Researcher: The target is a CoA-binding domain-containing protein from Smittium, possibly just one domain of it: MSNPSQVAFLSRKVFGVAGASVDVSKYGNRVLKFYKSHNRNVIPINPKEKTIEDLEVVKTVPELVEMANVKYHVEPSQIALSIVTPPRVSEQILHDAAKAGIKQVWMQPGSEPANWQELSLTLGLDSVGGGPCVLMT

The starting design is a 67-residue minibinder: QLFLPPSAFKTEEEAFEAVQDFLAYAEKSGSPRAKRRFQRYLRAARRRFRRIRRESGEEEEEEEEEQ

The predicted pose of the binder on its target:
Amino acid sequence: MSNPSQVAFLSRKVFGVAGASVDVSKYGNRVLKFYKSHNRNVIPINPKEKTIEDLEVVKTVPELVEMANVKYHVEPSQIALSIVTPPRVSEQILHDAAKAGIKQVWMQPGSEPANWQELSLTLGLDSVGGGPCVLMT
Amino acid sequence: QLFLPPSAFKTEEEAFEAVQDFLAYAEKSGSPRAKRRFQRYLRAARRRFRRIRRESGEEEEEEEEEQ
């Protein structure tokens, strides 16, 4: 039986990837390609790039929410956010996600701030962390 | 495969990138042994993240962390 938080995450309609990368050797690129190959609606988040893997890129979580609405007609509650960033950056992303109404987040191994479980509870996030990788079946 | 220990990196970003590289390797290998190696590496990286944060605050709170 799958973890309920993982099921809730994978059942969302649009997937953001914070830490998306143009560099094919980086995990932020692999996660993006995972969503593409499974025909999922995916939006890369990166502060500098305009496109990654032929996808239009946004710079922030609020911009992710806007694009998800404009392009895919979904509300924040139907957005799931993959986080592939250093823990300090992930901590800010968790706050941004909660503020924007995103409920489902998946922190890749190594992205979790030390207090991620407590922080998620406080912020009202349904978070996956502590080891599971979204690329695993 | 040879991966530098996270303790060799001076920034959180460097240690994080090393963790992602090891994760990619472990996932591609698929073996239980590679997974165990990754878990050990991840634990070392978590210790390194904590140390990097202490060192950032250590310059500002040196008297409190002097041992």

Where do they meet?

Modeller: The structures and outcomes here are all computed, and none has been measured. Two binder helices cover target loops bearing Pro86, Pro87 and Pro109, and reach the helical Tyr27 and Leu135. Around this largely nonpolar patch, the target's Lys26, Glu91 and Glu112 form salt bridges with the binder.

Researcher: What do the binder replacements A24L, R46H and F49L do in the first trial?

Modeller: Predicted binding is far stronger, so this becomes the parent, the design to build on. In helix 1, Leu24 lies against target Tyr27 and makes a backbone hydrogen bond with it, whereas alanine touched Arg30. In helix 2, His46 trades a salt bridge with target Glu112 for a hydrogen bond and packing, while Leu49 keeps the contact with target Pro87. No single replacement can be credited.

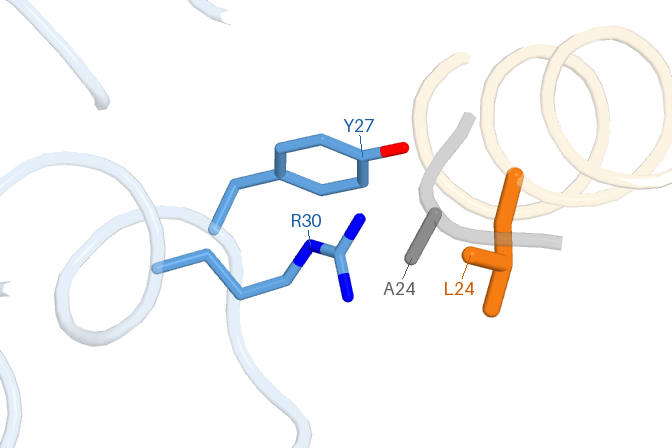
A24L beside target Tyr27 and Arg30, with the old side chain gray, the new one orange and target residues blue. Each close-up shows one of several predicted models, with close polar atoms joined by dashes; the text follows the consensus of the predictions, so the two can differ.

Researcher: What about L49R?

Modeller: It is far inferior by the score. Arginine still meets target Pro87 and adds a hydrogen bond to Glu112's backbone, but binder Glu12 loses target Pro87 and Arg88. A long, charged side chain may fit poorly beside this proline.

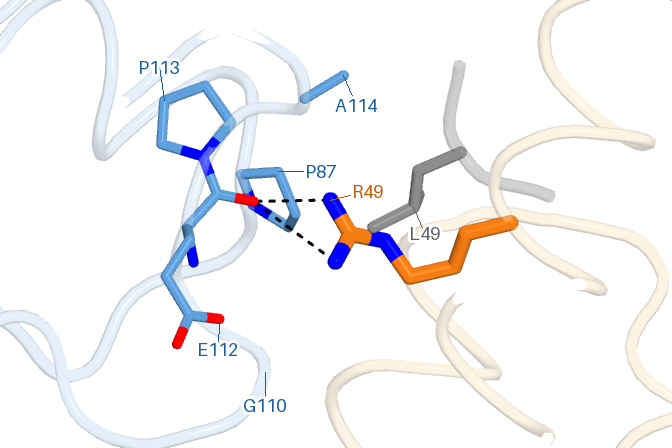
L49R near target Pro87 and Glu112.

Researcher: And F16Y?

Modeller: Predicted binding is weaker. The ring keeps its target neighbours and adds Pro87 and a hydrogen bond to Val84's backbone, while binder Gln20 leaves target Tyr27. Burying the hydroxyl may cost more than that bond returns.

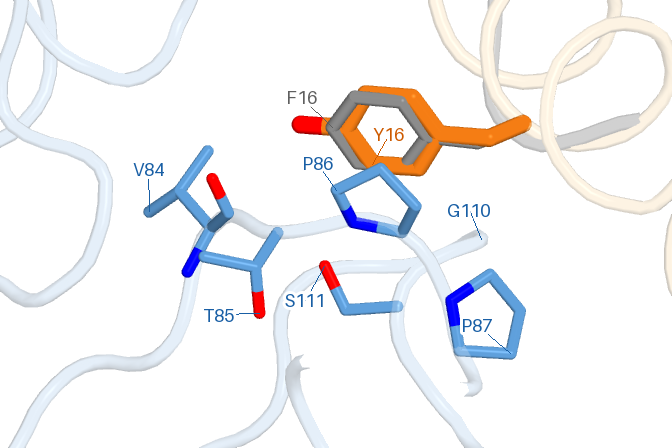
F16Y among target Val84, Thr85, Pro86 and Pro87.

Researcher: How do E17S, L23T and L42I fare together?

Modeller: The variant is inferior by the score. Ser17 gives up the salt bridge to target Lys26, the shorter Thr23 loses target Pro109, and Ile42 only grazes target Gly130, where leucine rested. Any of these could contribute.

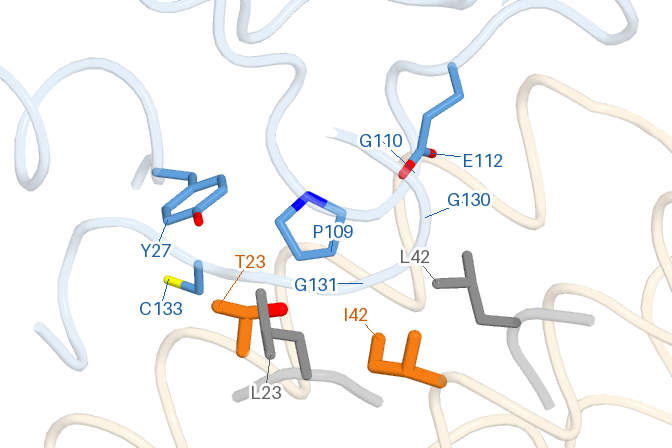
L23T and L42I near target Tyr27, Pro109, Gly130 and Cys133.

Researcher: What happens with R53Q?

Modeller: Predicted binding is much weaker. The salt bridge to target Glu91 gives way to packing against target Ala114 and a hydrogen bond to its backbone. That neutral contact seems a poor substitute for paired charges.

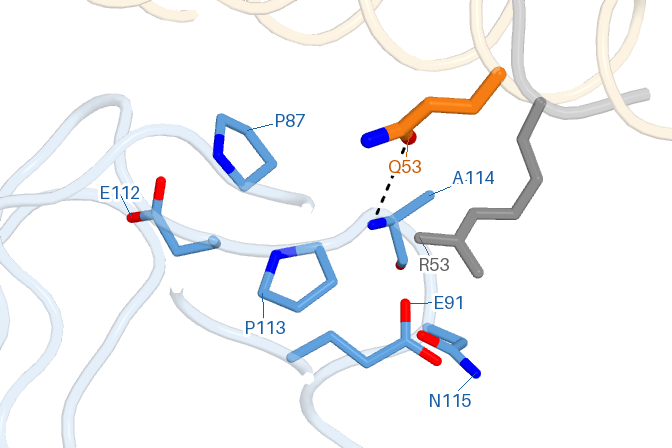
R53Q near target Glu91 and Ala114.

Researcher: And F38K?

Modeller: By the score, it is far inferior. Phenylalanine rested on target Pro109, and the variant cannot be placed reliably on the target. Aromatic faces pair well with proline rings, which charged lysine probably cannot imitate.

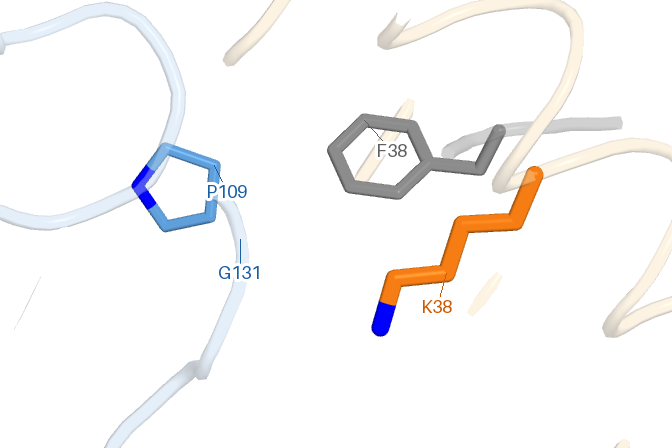
F38K beside target Pro109 and Gly131.

Researcher: What of the trial combining E13M, F16I and E27D?

Modeller: Predicted binding is far weaker. In the parent, Glu13 touches target Pro86, Phe16 spans two target loops, and Glu27 bonds with target Tyr27 and Arg30. The variant's placement is too uncertain to show new contacts or assign blame.

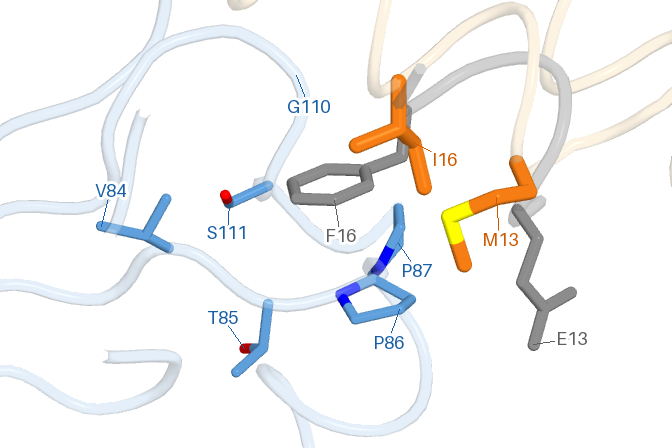
F16I and E13M near target Val84, Thr85 and Pro86.

Researcher: How does F38D compare with the parent?

Modeller: It is greatly inferior by the score. Aspartate leaves target Pro109 and finds no lasting partner, while binder Glu12 and Phe16 also lose contacts. With either charge faring badly, position 38 appears to need a nonpolar surface.

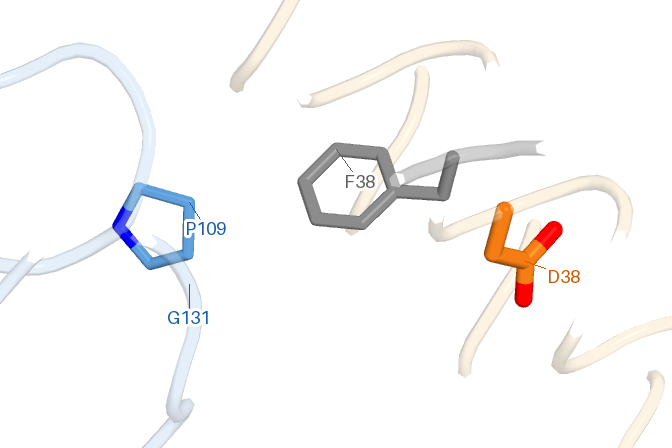
F38D beside target Pro109 and Gly131.

Researcher: And L42P?

Modeller: Predicted binding becomes much weaker. The side chain's contact shifts from target Gly130 to Pro109, and binder Leu23 loses target Cys133. Proline lacks the backbone hydrogen that a helix uses for bonding, so it may distort helix 2.

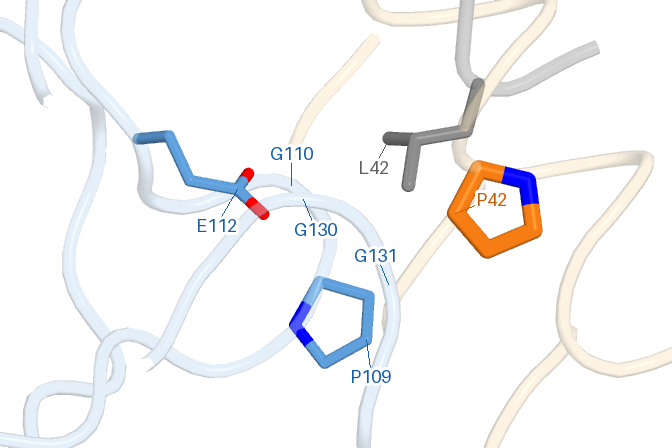
L42P near target Pro109 and Gly130.

Researcher: What does E27L do?

Modeller: It is superior by the score and becomes the parent. Glutamate had a hydrogen bond to target Tyr27, a salt bridge to Arg30 and contact with Met136. Leucine drops the polar bonds and settles against target Cys133, Leu135 and Met136, a hydrophobic cluster that plausibly suits it better.

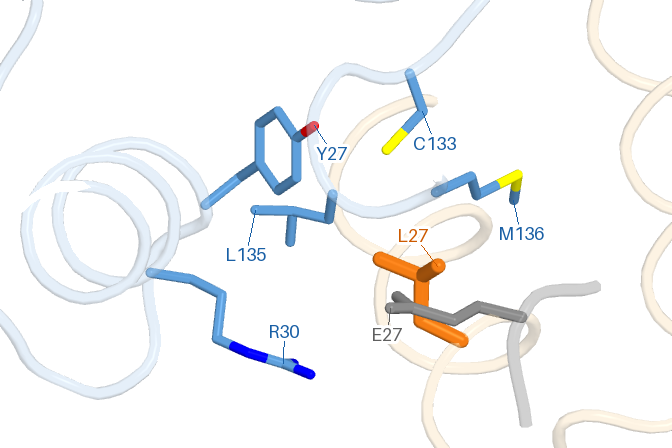
E27L among target Tyr27, Arg30, Cys133, Leu135 and Met136.

Researcher: What about L23E, L49F and E58D?

Modeller: Together they make predicted binding far weaker. Glu23 keeps leucine's neighbours and adds a hydrogen bond to target Tyr27, Phe49 stays on target Pro87, and position 58, previously unengaged, gains a salt bridge to target Arg88. Those gains may be outweighed by burying a charge at position 23, or by binder Arg53 now approaching the like-charged Arg88.

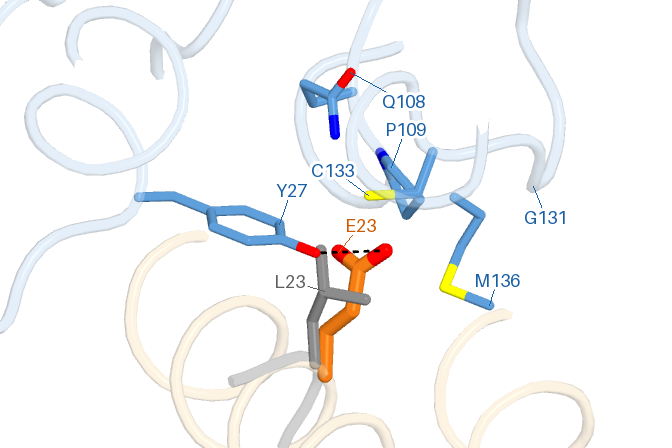
L23E among target Tyr27, Pro109 and Cys133.

Researcher: And L27F?

Modeller: The score rates it far inferior. Phenylalanine keeps target Leu135 and reaches Arg30, but loses Cys133 and Met136. Shape evidently matters alongside hydrophobicity, and the rigid ring may not fit where leucine does.

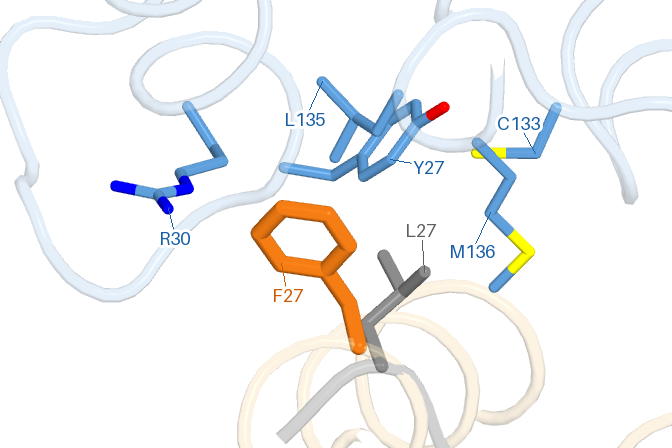
L27F near target Arg30, Cys133, Leu135 and Met136.

Researcher: How does the trial of E12Q, Q20G and R50V turn out?

Modeller: Predicted binding is much weaker. Gln12 preserves the contacts with target Pro87 and Arg88, and Val50 sits against target Ala114, which arginine only brushed. However, Gly20 hardly reaches target Tyr27, and binder His46 loses its hydrogen bond to target Glu112. Glycine could remove packing and loosen helix 1, though its effect is not isolated.

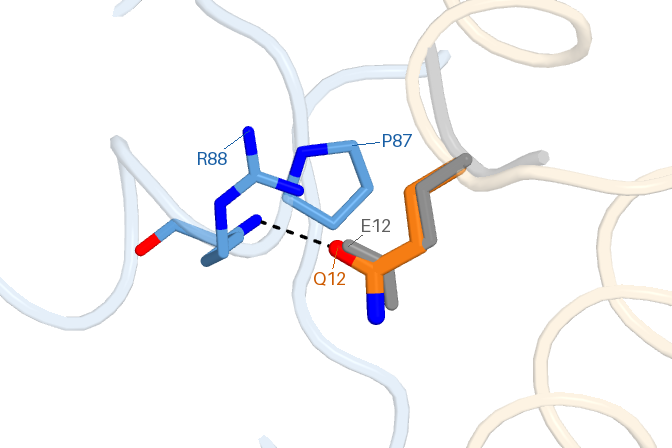
E12Q beside target Pro87 and Arg88.

Researcher: And E12W, E13W and L27F?

Modeller: This combination is far inferior by the score. The parent's Glu12 and Glu13 lie along target Pro86 to Arg88, but no dependable arrangement emerges for the variant. L27F already did badly alone, so the bulky tryptophans' share is unclear.

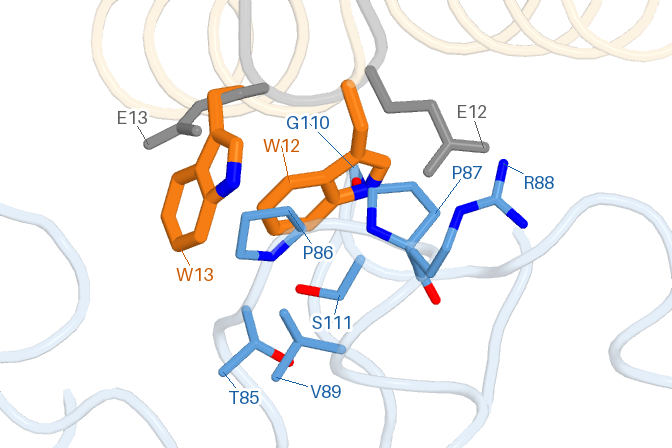
E12W and E13W, laid onto the parent's pose, near target Pro86, Pro87 and Arg88.

Researcher: What comes of Q20N?

Modeller: Predicted binding is stronger, and this is the new parent. Asparagine, one methylene shorter, lies against target Tyr27 as glutamine did, while binder Leu24 loses target Lys26. The contacts do not explain the gain.

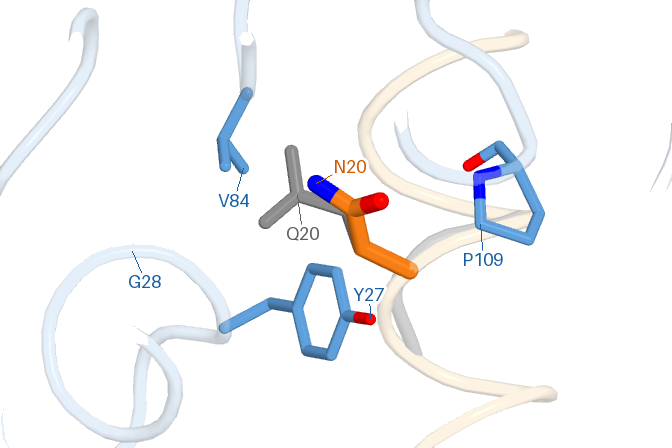
Q20N near target Tyr27, Val84 and Pro109.

Researcher: And K28R?

Modeller: Predicted binding is about the same, so the parent stays. Neither positive side chain holds a contact with the target.

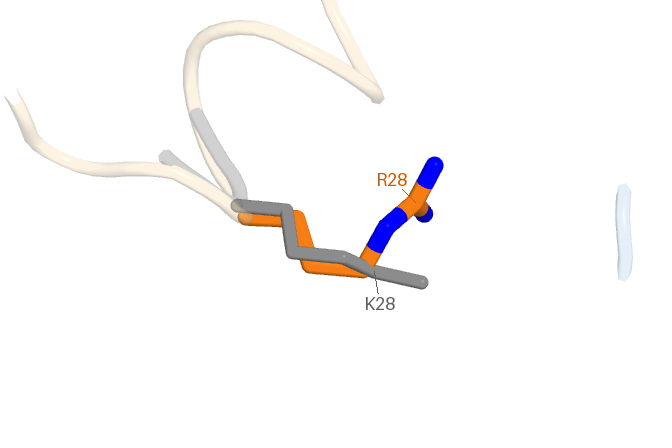
K28R, with no target residue close enough to draw.

Researcher: What about L2N?

Modeller: It is roughly level by the score and is not kept. This binder loop position has no steady target partner with either residue.

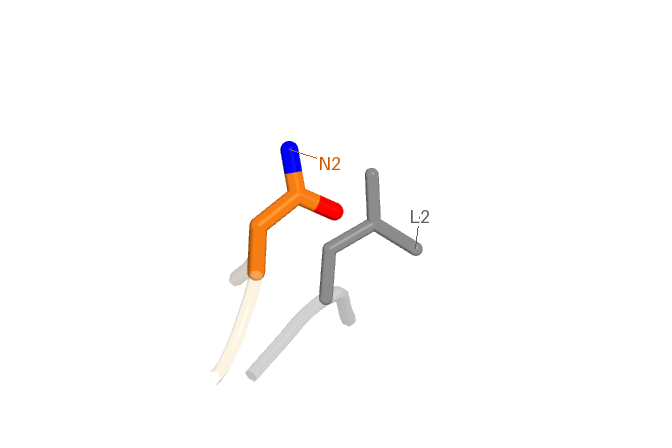
L2N, with no target residue near enough to show.

Researcher: And A26V?

Modeller: Predicted binding is essentially unchanged, and the parent stands. Alanine had no persistent contact, and valine merely brushes target Met136, probably too lightly to matter.

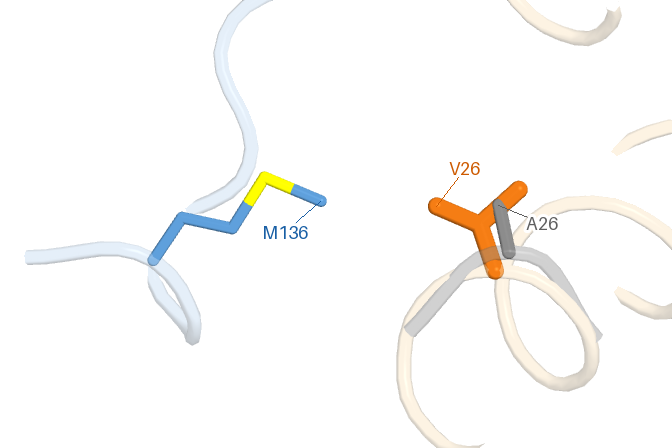
A26V beside target Met136.

Researcher: Which design is best overall?

Modeller: The one carrying Q20N, A24L, E27L, R46H and F49L, with a confidently modelled interface and far stronger predicted binding than the start: QLFLPPSAFKTEEEAFEAVNDFLLYALKSGSPRAKRRFQRYLRAAHRRLRRIRRESGEEEEEEEEEQ

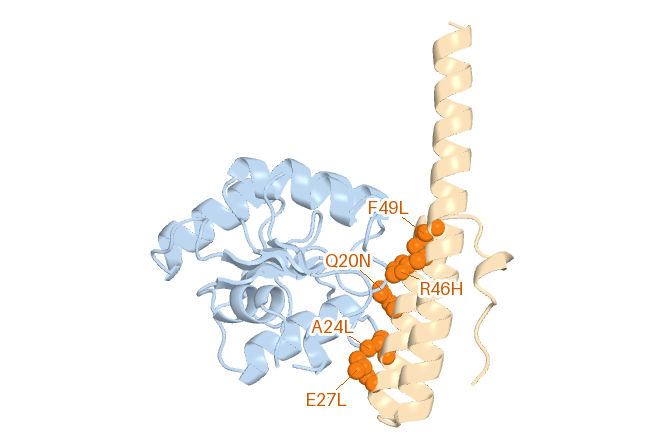
The final complex, with the target pale blue, the binder pale orange and side chains that differ from the start as orange spheres.

Researcher: What does this target want from a binder?

Modeller: The predictions favor a closely fitted nonpolar core. On helix 1, Phe16 covers target Val84 to Pro86, Val19 and Leu23 meet target Pro109, Leu24 and the small amide Asn20 flank target Tyr27, and Leu27 rests on target Leu135 and Met136. On helix 2, Phe38 and Leu42 face target Pro109, and Leu49 faces target Pro87.

Around that core, they favor a positive Arg53 opposite target Glu91. The best design also pairs Glu17 with target Lys26, His46 with target Glu112 and Glu12 with target Arg88's backbone, though none of these three is varied alone.

They disfavor charge at binder position 38 and possibly 23, arginine at 49, tyrosine at 16, phenylalanine at 27, proline at 42 and perhaps glycine at 20. An added hydrogen bond or salt bridge does not by itself ensure stronger predicted binding.